Designing a nanobody against a PilZ domain-containing protein

A phenylalanine sits on a strand of the target, a PilZ domain-containing protein from Bacillaceae, its ring following directly on a proline and a glycine. The binding site spreads from there across neighbouring strands and loops.

Target sequence: MADERRIEPFRYSFNEPLPGFYNKKLSPNISGPLQVKDISLNGLRFSCDENPDLSMKDEVLLSFIYHKETYSAEGRIIWISSDNRTMTCGVNVFMFPESLRNEIYRLGESLNKNKNFI

Starting nanobody: QVQLVESGGGLVQAGGSLRLSCAASESLSSNYFMGWFRQAPGPEREFVATIVWSNGSTYYRNSVKGRFTISRDNAKNTVYLQMNNMKPEDTAVYYCAAIRFAISSADKPKQYWGQGTQVTVSS

Co-folded model of the target and the binder:
């Protein structure tokens, strides 16, 4: 496919990537550690060691730590980029837990508010 | 319920070394990772290093790469943090964590924390 267009809301990039873990929903033994790079209301981007058993359209369960809290989310991998034994994956998240969704809203409000406009 | 006991903190001069240990009260299953987080004066606990319990893969905060090494001893249910070439900015309370990741949609991740050990690096 020559063109894949995605409408993204604001995207919050973490200064230090968040540690976490993935597994494939239908094959939970296919799993590994990840680092969450950024997050939005629609999804997240993570990196991990290259794993040939992790592919486009795979459904995944993601677990990660933000500050002292552990969150999980389900989604589908919508793109993969590989570079020197590292994979970066974009995930369309089906549903964030309520507590995480609230935190994403708070992060987005602080970035998206333009209090200079009337 | 997993209990974690840290040891090895203390005072060290800049450029010096310390080794932290953290023993878990029971054997950990393959769906755990263990690691170290730290908290300086301020609101947030920050990631330092983690190790995947099943395969030993390690991850580090960028500012500690090349200076700190996380390792494990599965027989002792223990994780170690070797901290070399320490800097004043490494001064913090260091917390051991054991984190069980979720393996199904009906599962929730769980986390267990130690009580923390003070590390102070003097100039």
């Amino acid at each position: 496919m020559a063109d894949e267009r995605r409408i993204e809301p604001f995207r919050y990039s973490f200064n230090e990537p968040l540690p976490g873990f993935y597994n494939k929903k239908l094959s939970p033994n296919i799993s590994g550690p990840l680092q969450v790079k950024d997050i939005s209301l629609n999804g997240l981007r993570f990196s991990c060691d290259e794993n040939p058993d992790l592919s486009m359209k795979d459904e995944v369960l993601l677990s990660f730590i933000y500050h002292k809290e552990t969150y999980s989310a389900e989604g589908r991998i919508i793109w993969i980029s590989s570079d020197n034994r590292t994979m970066t994956c974009g995930v369309n998240v089906f549903m964030f837990p309520e507590s995480l969704r609230n935190e994403i809203y708070r992060l987005g409000e602080s970035l998206n508010k333009n209090k200079n406009f009337i | 319920q997993v209990q974690l006991v840290e040891s090895g903190g203390g005072l060290v001069q800049a450029g010096g070394s310390l080794r932290l240990s953290c023993a878990a009260s029971e054997s950990l299953s393959s769906n755990y990772f263990m690691g170290w987080f730290r908290q300086a004066p301020g609101p947030e606990r920050e990631f330092v290093a983690t190790i995947v319990w099943s395969n030993g893969s390690t991850y580090y905060r960028n500012s500690v790469k090349g200076r700190f090494t996380i390792s494990r001893d599965n027989a002792k249910n223990t994780v170690y943090l070797q901290m070399n070439n320490m800097k004043p900015e490494d001064t913090a309370v260091y917390y051991c964590a054991a984190i069980r990741f979720a393996i199904s949609s009906a599962d929730k991740p769980k986390q267990y924390w130690g009580q923390g050990t003070q590390v102070t690096v003097s100039s």

All structures and binding outcomes here are computed rather than measured. Numbering runs sequentially along each chain, not by an antibody scheme. Every replacement is made in the binder, on the best design so far.

Does serine 105 to glycine give better predicted affinity than the starting design has?

Prediction: No, about equal affinity. Ser105, in CDR3, hydrogen bonds to the target's Glu74, whereas glycine only grazes that residue and Leu61. The bond appears dispensable, though serine stays.

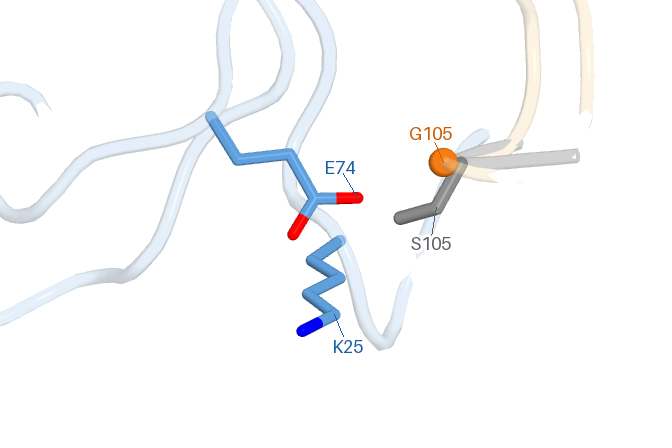
Serine 105 to glycine, with the old side chain gray, the new residue orange, and target Lys25 and Glu74 blue. Throughout, dashed lines are the polar contacts of just the one model drawn; some don't hold up in repeat predictions, and the text doesn't count them.

How should the phenylalanine 33 to leucine design rank against the starting one?

Prediction: Level with it. The CDR1 ring rests against target Gly20, Phe21 and Ile65, while the smaller leucine finds no lasting partner. That packing seems to add little, and the replacement is not kept.

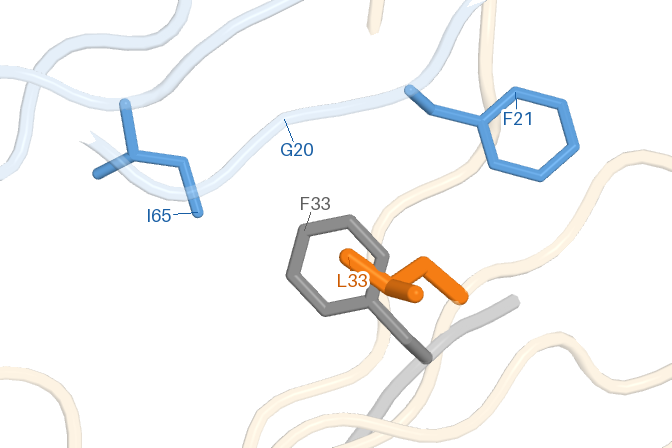
Phenylalanine 33 to leucine, with target Gly20, Phe21 and Ile65.

Does changing phenylalanine 101 to aspartate make the binder hold on more tightly?

Prediction: Seemingly not; its modelled grip loosens greatly. Phe101 in CDR3 lies against the target's Phe21, and with aspartate the binder cannot be placed reliably. A small charged group is probably a poor substitute for an aromatic ring on this nonpolar surface.

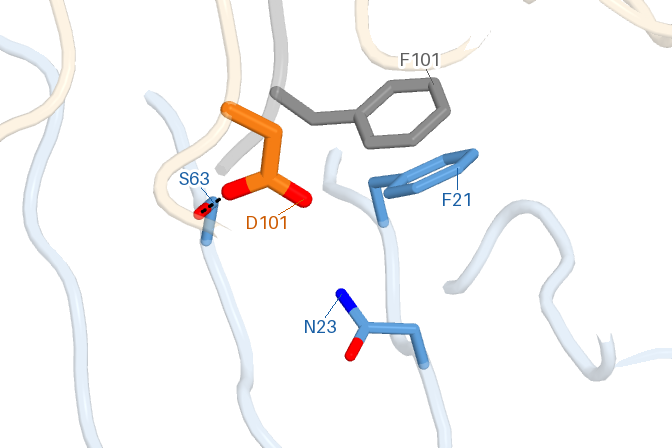
Phenylalanine 101 to aspartate, with target Phe21, Asn23 and Ser63.

Would alanine 102 to leucine be preferred over the best design so far?

Prediction: No; neither is expected to bind better. Ala102 in CDR3 hydrogen bonds through its backbone to target Asn23 and Ser63. Leucine keeps the Ser63 bond and leans on target Ser72, which the binder's Pro109 leaves. Binder Trp113 gains a bond to the target's Lys68 backbone, while binder Glu44 loses its bond to His67. These exchanges may cancel, and alanine stays.

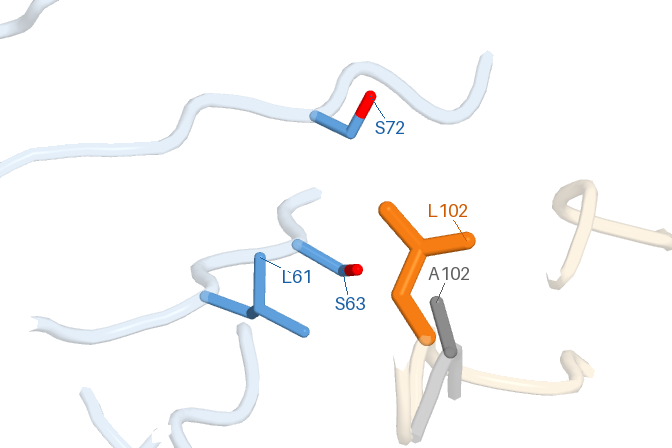
Alanine 102 to leucine, with target Leu61, Ser63 and Ser72.

Does phenylalanine 33 to glutamine improve affinity for the target?

Prediction: Yes, computed affinity is better. In place of the ring's packing, Gln33 hydrogen bonds to the backbone of target Gly20, and the binder's framework Trp113 now meets target Ile65. Since leucine brings no gain here, the benefit plausibly comes from an amide reaching the strand's backbone, more than from removing the ring. Gln33 is carried forward.

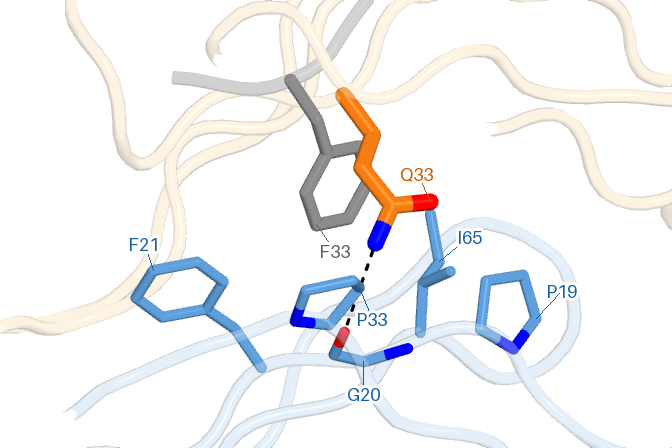
Phenylalanine 33 to glutamine, with target Pro19, Gly20, Phe21, Pro33 and Ile65.

Where should proline 109 to tyrosine rank against this new best design?

Prediction: Far below it. Pro109 in CDR3 now nestles among target Ser63, Thr70, Tyr71 and Ser72, its backbone bonded to Thr70. Tyrosine leaves no dependable binding arrangement. Its bulk may not fit, or the loop may need proline's rigidity.

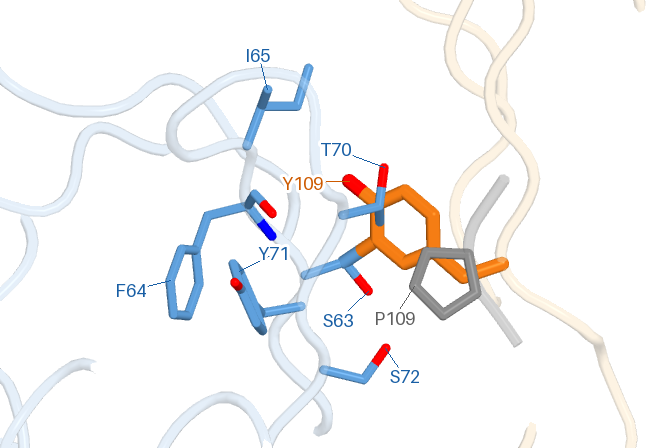
Proline 109 to tyrosine, with target Ser63, Thr70, Tyr71 and Ser72.

Does the phenylalanine 101 to tyrosine design grip the target more tightly?

Prediction: Seemingly not; its predicted hold weakens. In the best design so far, Phe101 contacts target Pro19, Gly20, Phe21, Ser63 and Phe64. Tyrosine loses Pro19 and Phe64, while binder Ala102 parts from target Leu61, and binder Pro109 from Tyr71 and Ser72. Together with aspartate, this suggests a snug site that resists even an added hydroxyl.

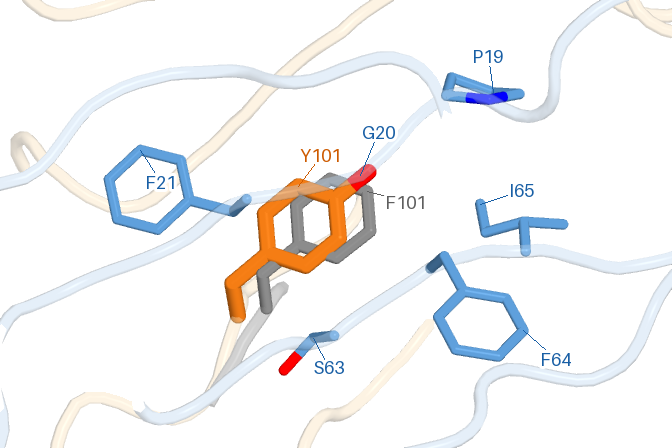
Phenylalanine 101 to tyrosine, with target Pro19, Gly20, Phe21, Ser63 and Phe64.

Would glutamine 111 to valine be preferred for engaging the target?

Prediction: Yes, it is expected to bind far better. Gln111 in CDR3 hydrogen bonds to the target's Lys68 backbone and to both the backbone and side chain of Thr70. Valine gives up those bonds and sits against target Ile65 and Thr70. Covering nonpolar surface with a compact side chain is probably worth more here than bonds that water could also supply. Val111 is kept.

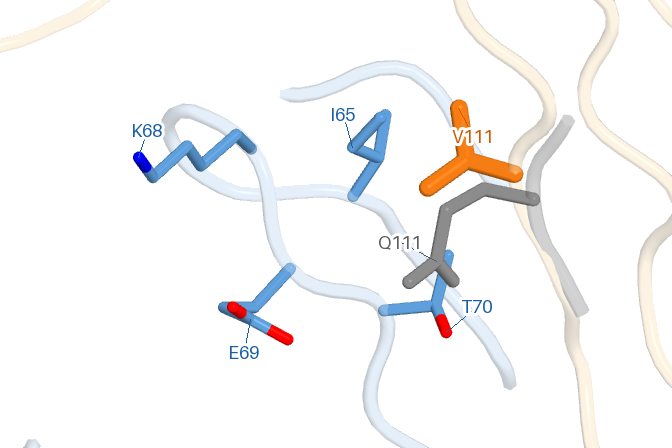
Glutamine 111 to valine, with target Ile65, Lys68, Glu69 and Thr70.

Does valine 111 to tryptophan give better affinity than the best design so far has?

Prediction: No, much poorer modelled affinity. Tryptophan still touches target Ile65 and Thr70, but the binder shifts. Its Ile99 leaves target Ile65, its Phe101 leaves Pro19, and its Ala102 loses the backbone bond to Ser63. The large ring system seems to lever its neighbours out of place.

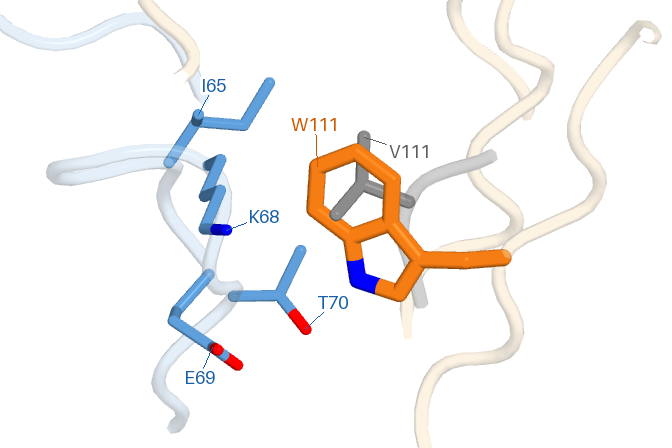
Valine 111 to tryptophan, with target Ile65, Lys68, Glu69 and Thr70.

How should a design combining glutamine 33 to asparagine with proline 109 to serine rank?

Prediction: Below the best design so far. The shorter Asn33 loses the bond to target Gly20 and only brushes Pro19. Ser109 hydrogen bonds to target Ser63 and touches Thr70, but lacks proline's broader packing. Binder Thr50 gains contact with Pro19, while binder Ala102 loses its bond to Ser63. Either replacement, or both, could be responsible.

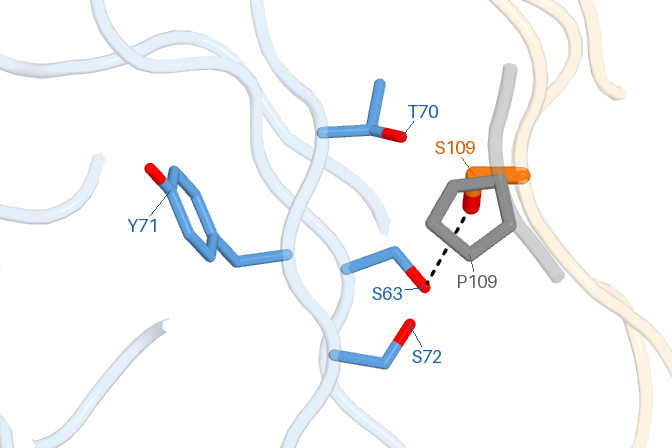
Proline 109 to serine, with target Ser63, Thr70, Tyr71 and Ser72.

Does serine 105 to glutamate tighten the binder's hold?

Prediction: Seemingly not; its computed grip stays similar. Glutamate trades serine's hydrogen bond to target Glu74 for a salt bridge with target Lys25, yet lies against the negatively charged Glu74. Attraction and repulsion may offset each other, and serine remains.

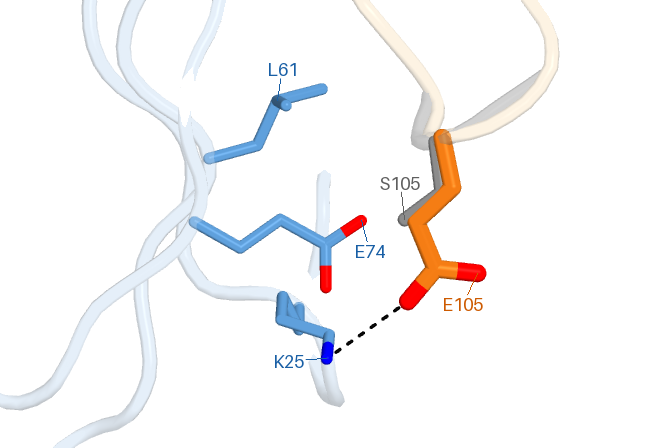
Serine 105 to glutamate, with target Lys25, Leu61 and Glu74.

Would isoleucine 99 to leucine, together with serine 105 to threonine, be preferred?

Prediction: No, the best design so far is expected to bind better. Leu99 in CDR3 meets target Ile65 as isoleucine does, and Thr105 touches target Glu74 without hydrogen bonding. Glycine loses that bond at no evident cost, so the contacts do not explain the decline, and neither replacement can be singled out.

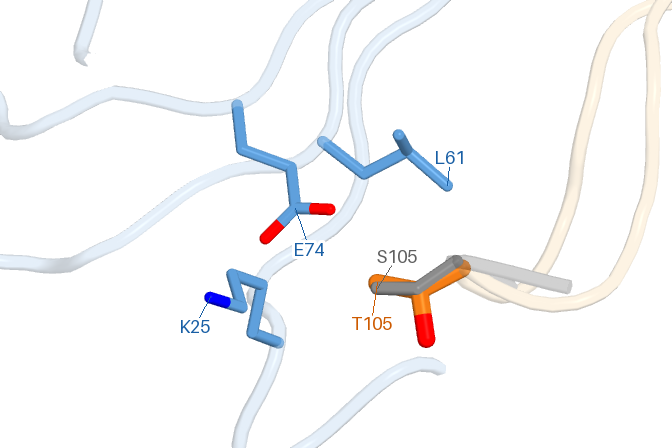
Serine 105 to threonine, with target Lys25, Leu61 and Glu74.

Do valine 52 to alanine and serine 54 to arginine together improve affinity?

Prediction: Yes, predicted affinity is better. Both sit in CDR2, where Ala52 retains valine's contact with target Pro33. Ser54 has no lasting partner, but the long arginine lies along Pro33 and hydrogen bonds to the backbones of target Asn29 and Ser31 and to the Ser31 side chain. Binder Ser57 also gains a bond to target Asp49. Arginine's reach may help, as may the room alanine leaves; neither is tested alone. Both are carried forward.

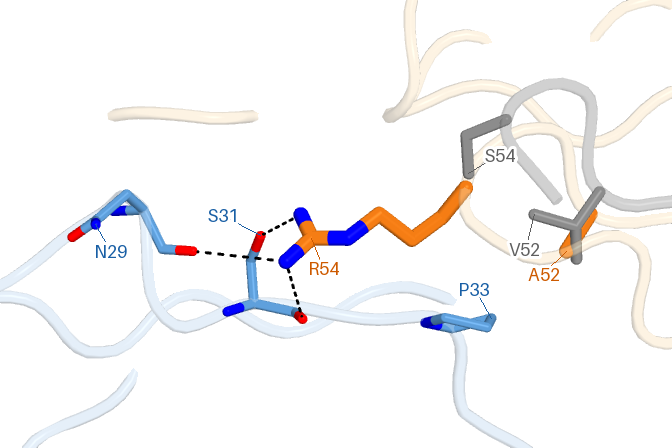
Valine 52 to alanine and serine 54 to arginine, with target Asn29, Ser31 and Pro33.

How should isoleucine 103 to valine, paired with serine 105 to glycine, rank against the best design so far?

Prediction: Level with it. At position 103 in CDR3, either side chain only skims target Asn23, Pro28 and Leu61, and glycine again drops the bond to target Glu74. Both positions seem peripheral, and neither replacement is kept.

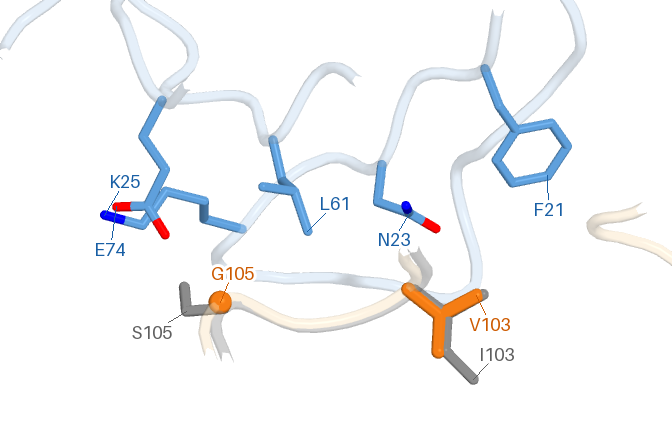
Isoleucine 103 to valine and serine 105 to glycine, with target Asn23, Leu61 and Glu74.

Does the isoleucine 103 to leucine design hold the target more tightly?

Prediction: Seemingly not; the modelled grip is much the same. Leucine exchanges a faint contact with target Pro28 for an equally faint one with Phe21. Branching probably matters little so loosely placed, and isoleucine stays.

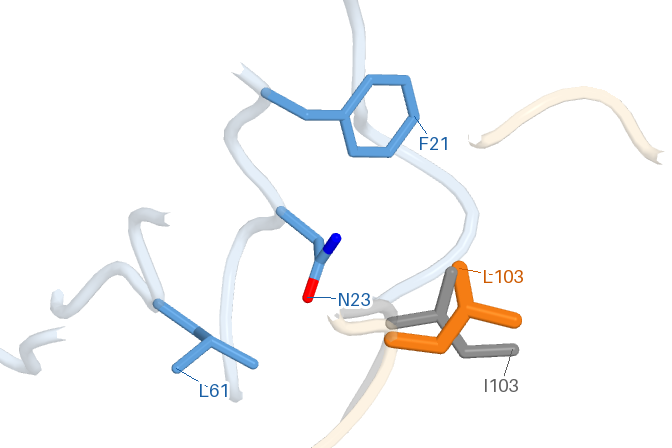
Isoleucine 103 to leucine, with target Phe21, Asn23 and Leu61.

Would threonine 50 to glutamate be preferred for engaging the target?

Prediction: No, the best design so far is predicted to bind far better. Thr50 in CDR2 only grazes target Pro19. Glutamate presses against that proline and hydrogen bonds to target Gln35, while binder Arg54 loses its packing with Pro33. Placing a charge against a nonpolar ring may cost more than the new bond returns.

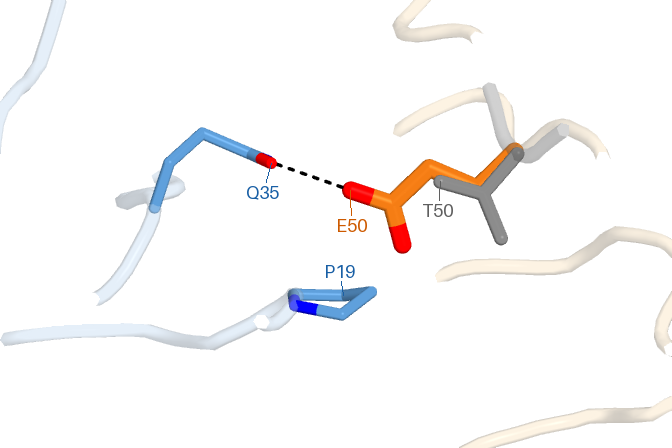
Threonine 50 to glutamate, with target Pro19 and Gln35.

Does serine 30 to asparagine give this binder better affinity?

Prediction: No, about equal computed affinity. Either residue at this CDR1 position scarcely reaches target Phe21, so the amide presumably has little to engage. Serine stays.

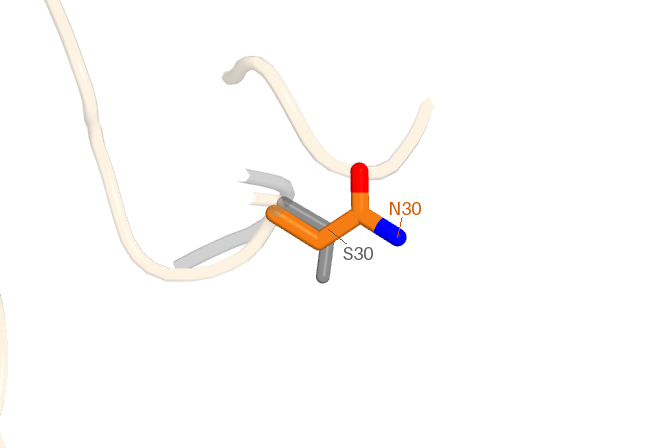
Serine 30 to asparagine, with no target residue near enough to be drawn.

The best design overall carries phenylalanine 33 to glutamine, valine 52 to alanine, serine 54 to arginine and glutamine 111 to valine. It is predicted to bind far better than the starting nanobody, with a confidently modelled interface.

Final sequence: QVQLVESGGGLVQAGGSLRLSCAASESLSSNYQMGWFRQAPGPEREFVATIAWRNGSTYYRNSVKGRFTISRDNAKNTVYLQMNNMKPEDTAVYYCAAIRFAISSADKPKVYWGQGTQVTVSS

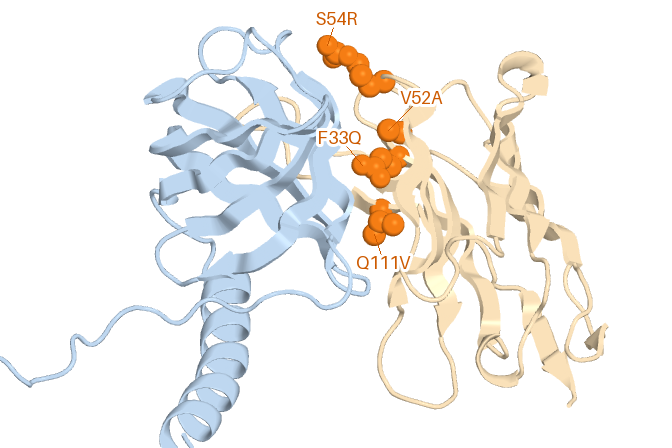
The whole final complex, with the target pale blue, the binder pale orange and the side chains that differ from the start as orange spheres.

What, then, does this target want from a binder? In CDR3, the predictions favor closely fitting nonpolar side chains: phenylalanine at 101 beside target Phe21, proline at 109 along target Thr70 to Ser72, and a compact valine at 111 against target Ile65, which the binder's Phe37, Ile99 and Trp113 also surround. Around this core they favor polar side chains long enough to reach the target's backbone: glutamine at 33 for Gly20 and, in company with alanine at 52, arginine at 54 for Asn29 and Ser31.

Binder positions 30, 102, 103 and 105 accept the single replacements tried without gaining from them. The predictions disfavor aspartate or tyrosine at 101, large aromatic rings at 109 or 111, and glutamate at 50 beside target Pro19. They also count against Asn33 paired with Ser109, and Leu99 paired with Thr105.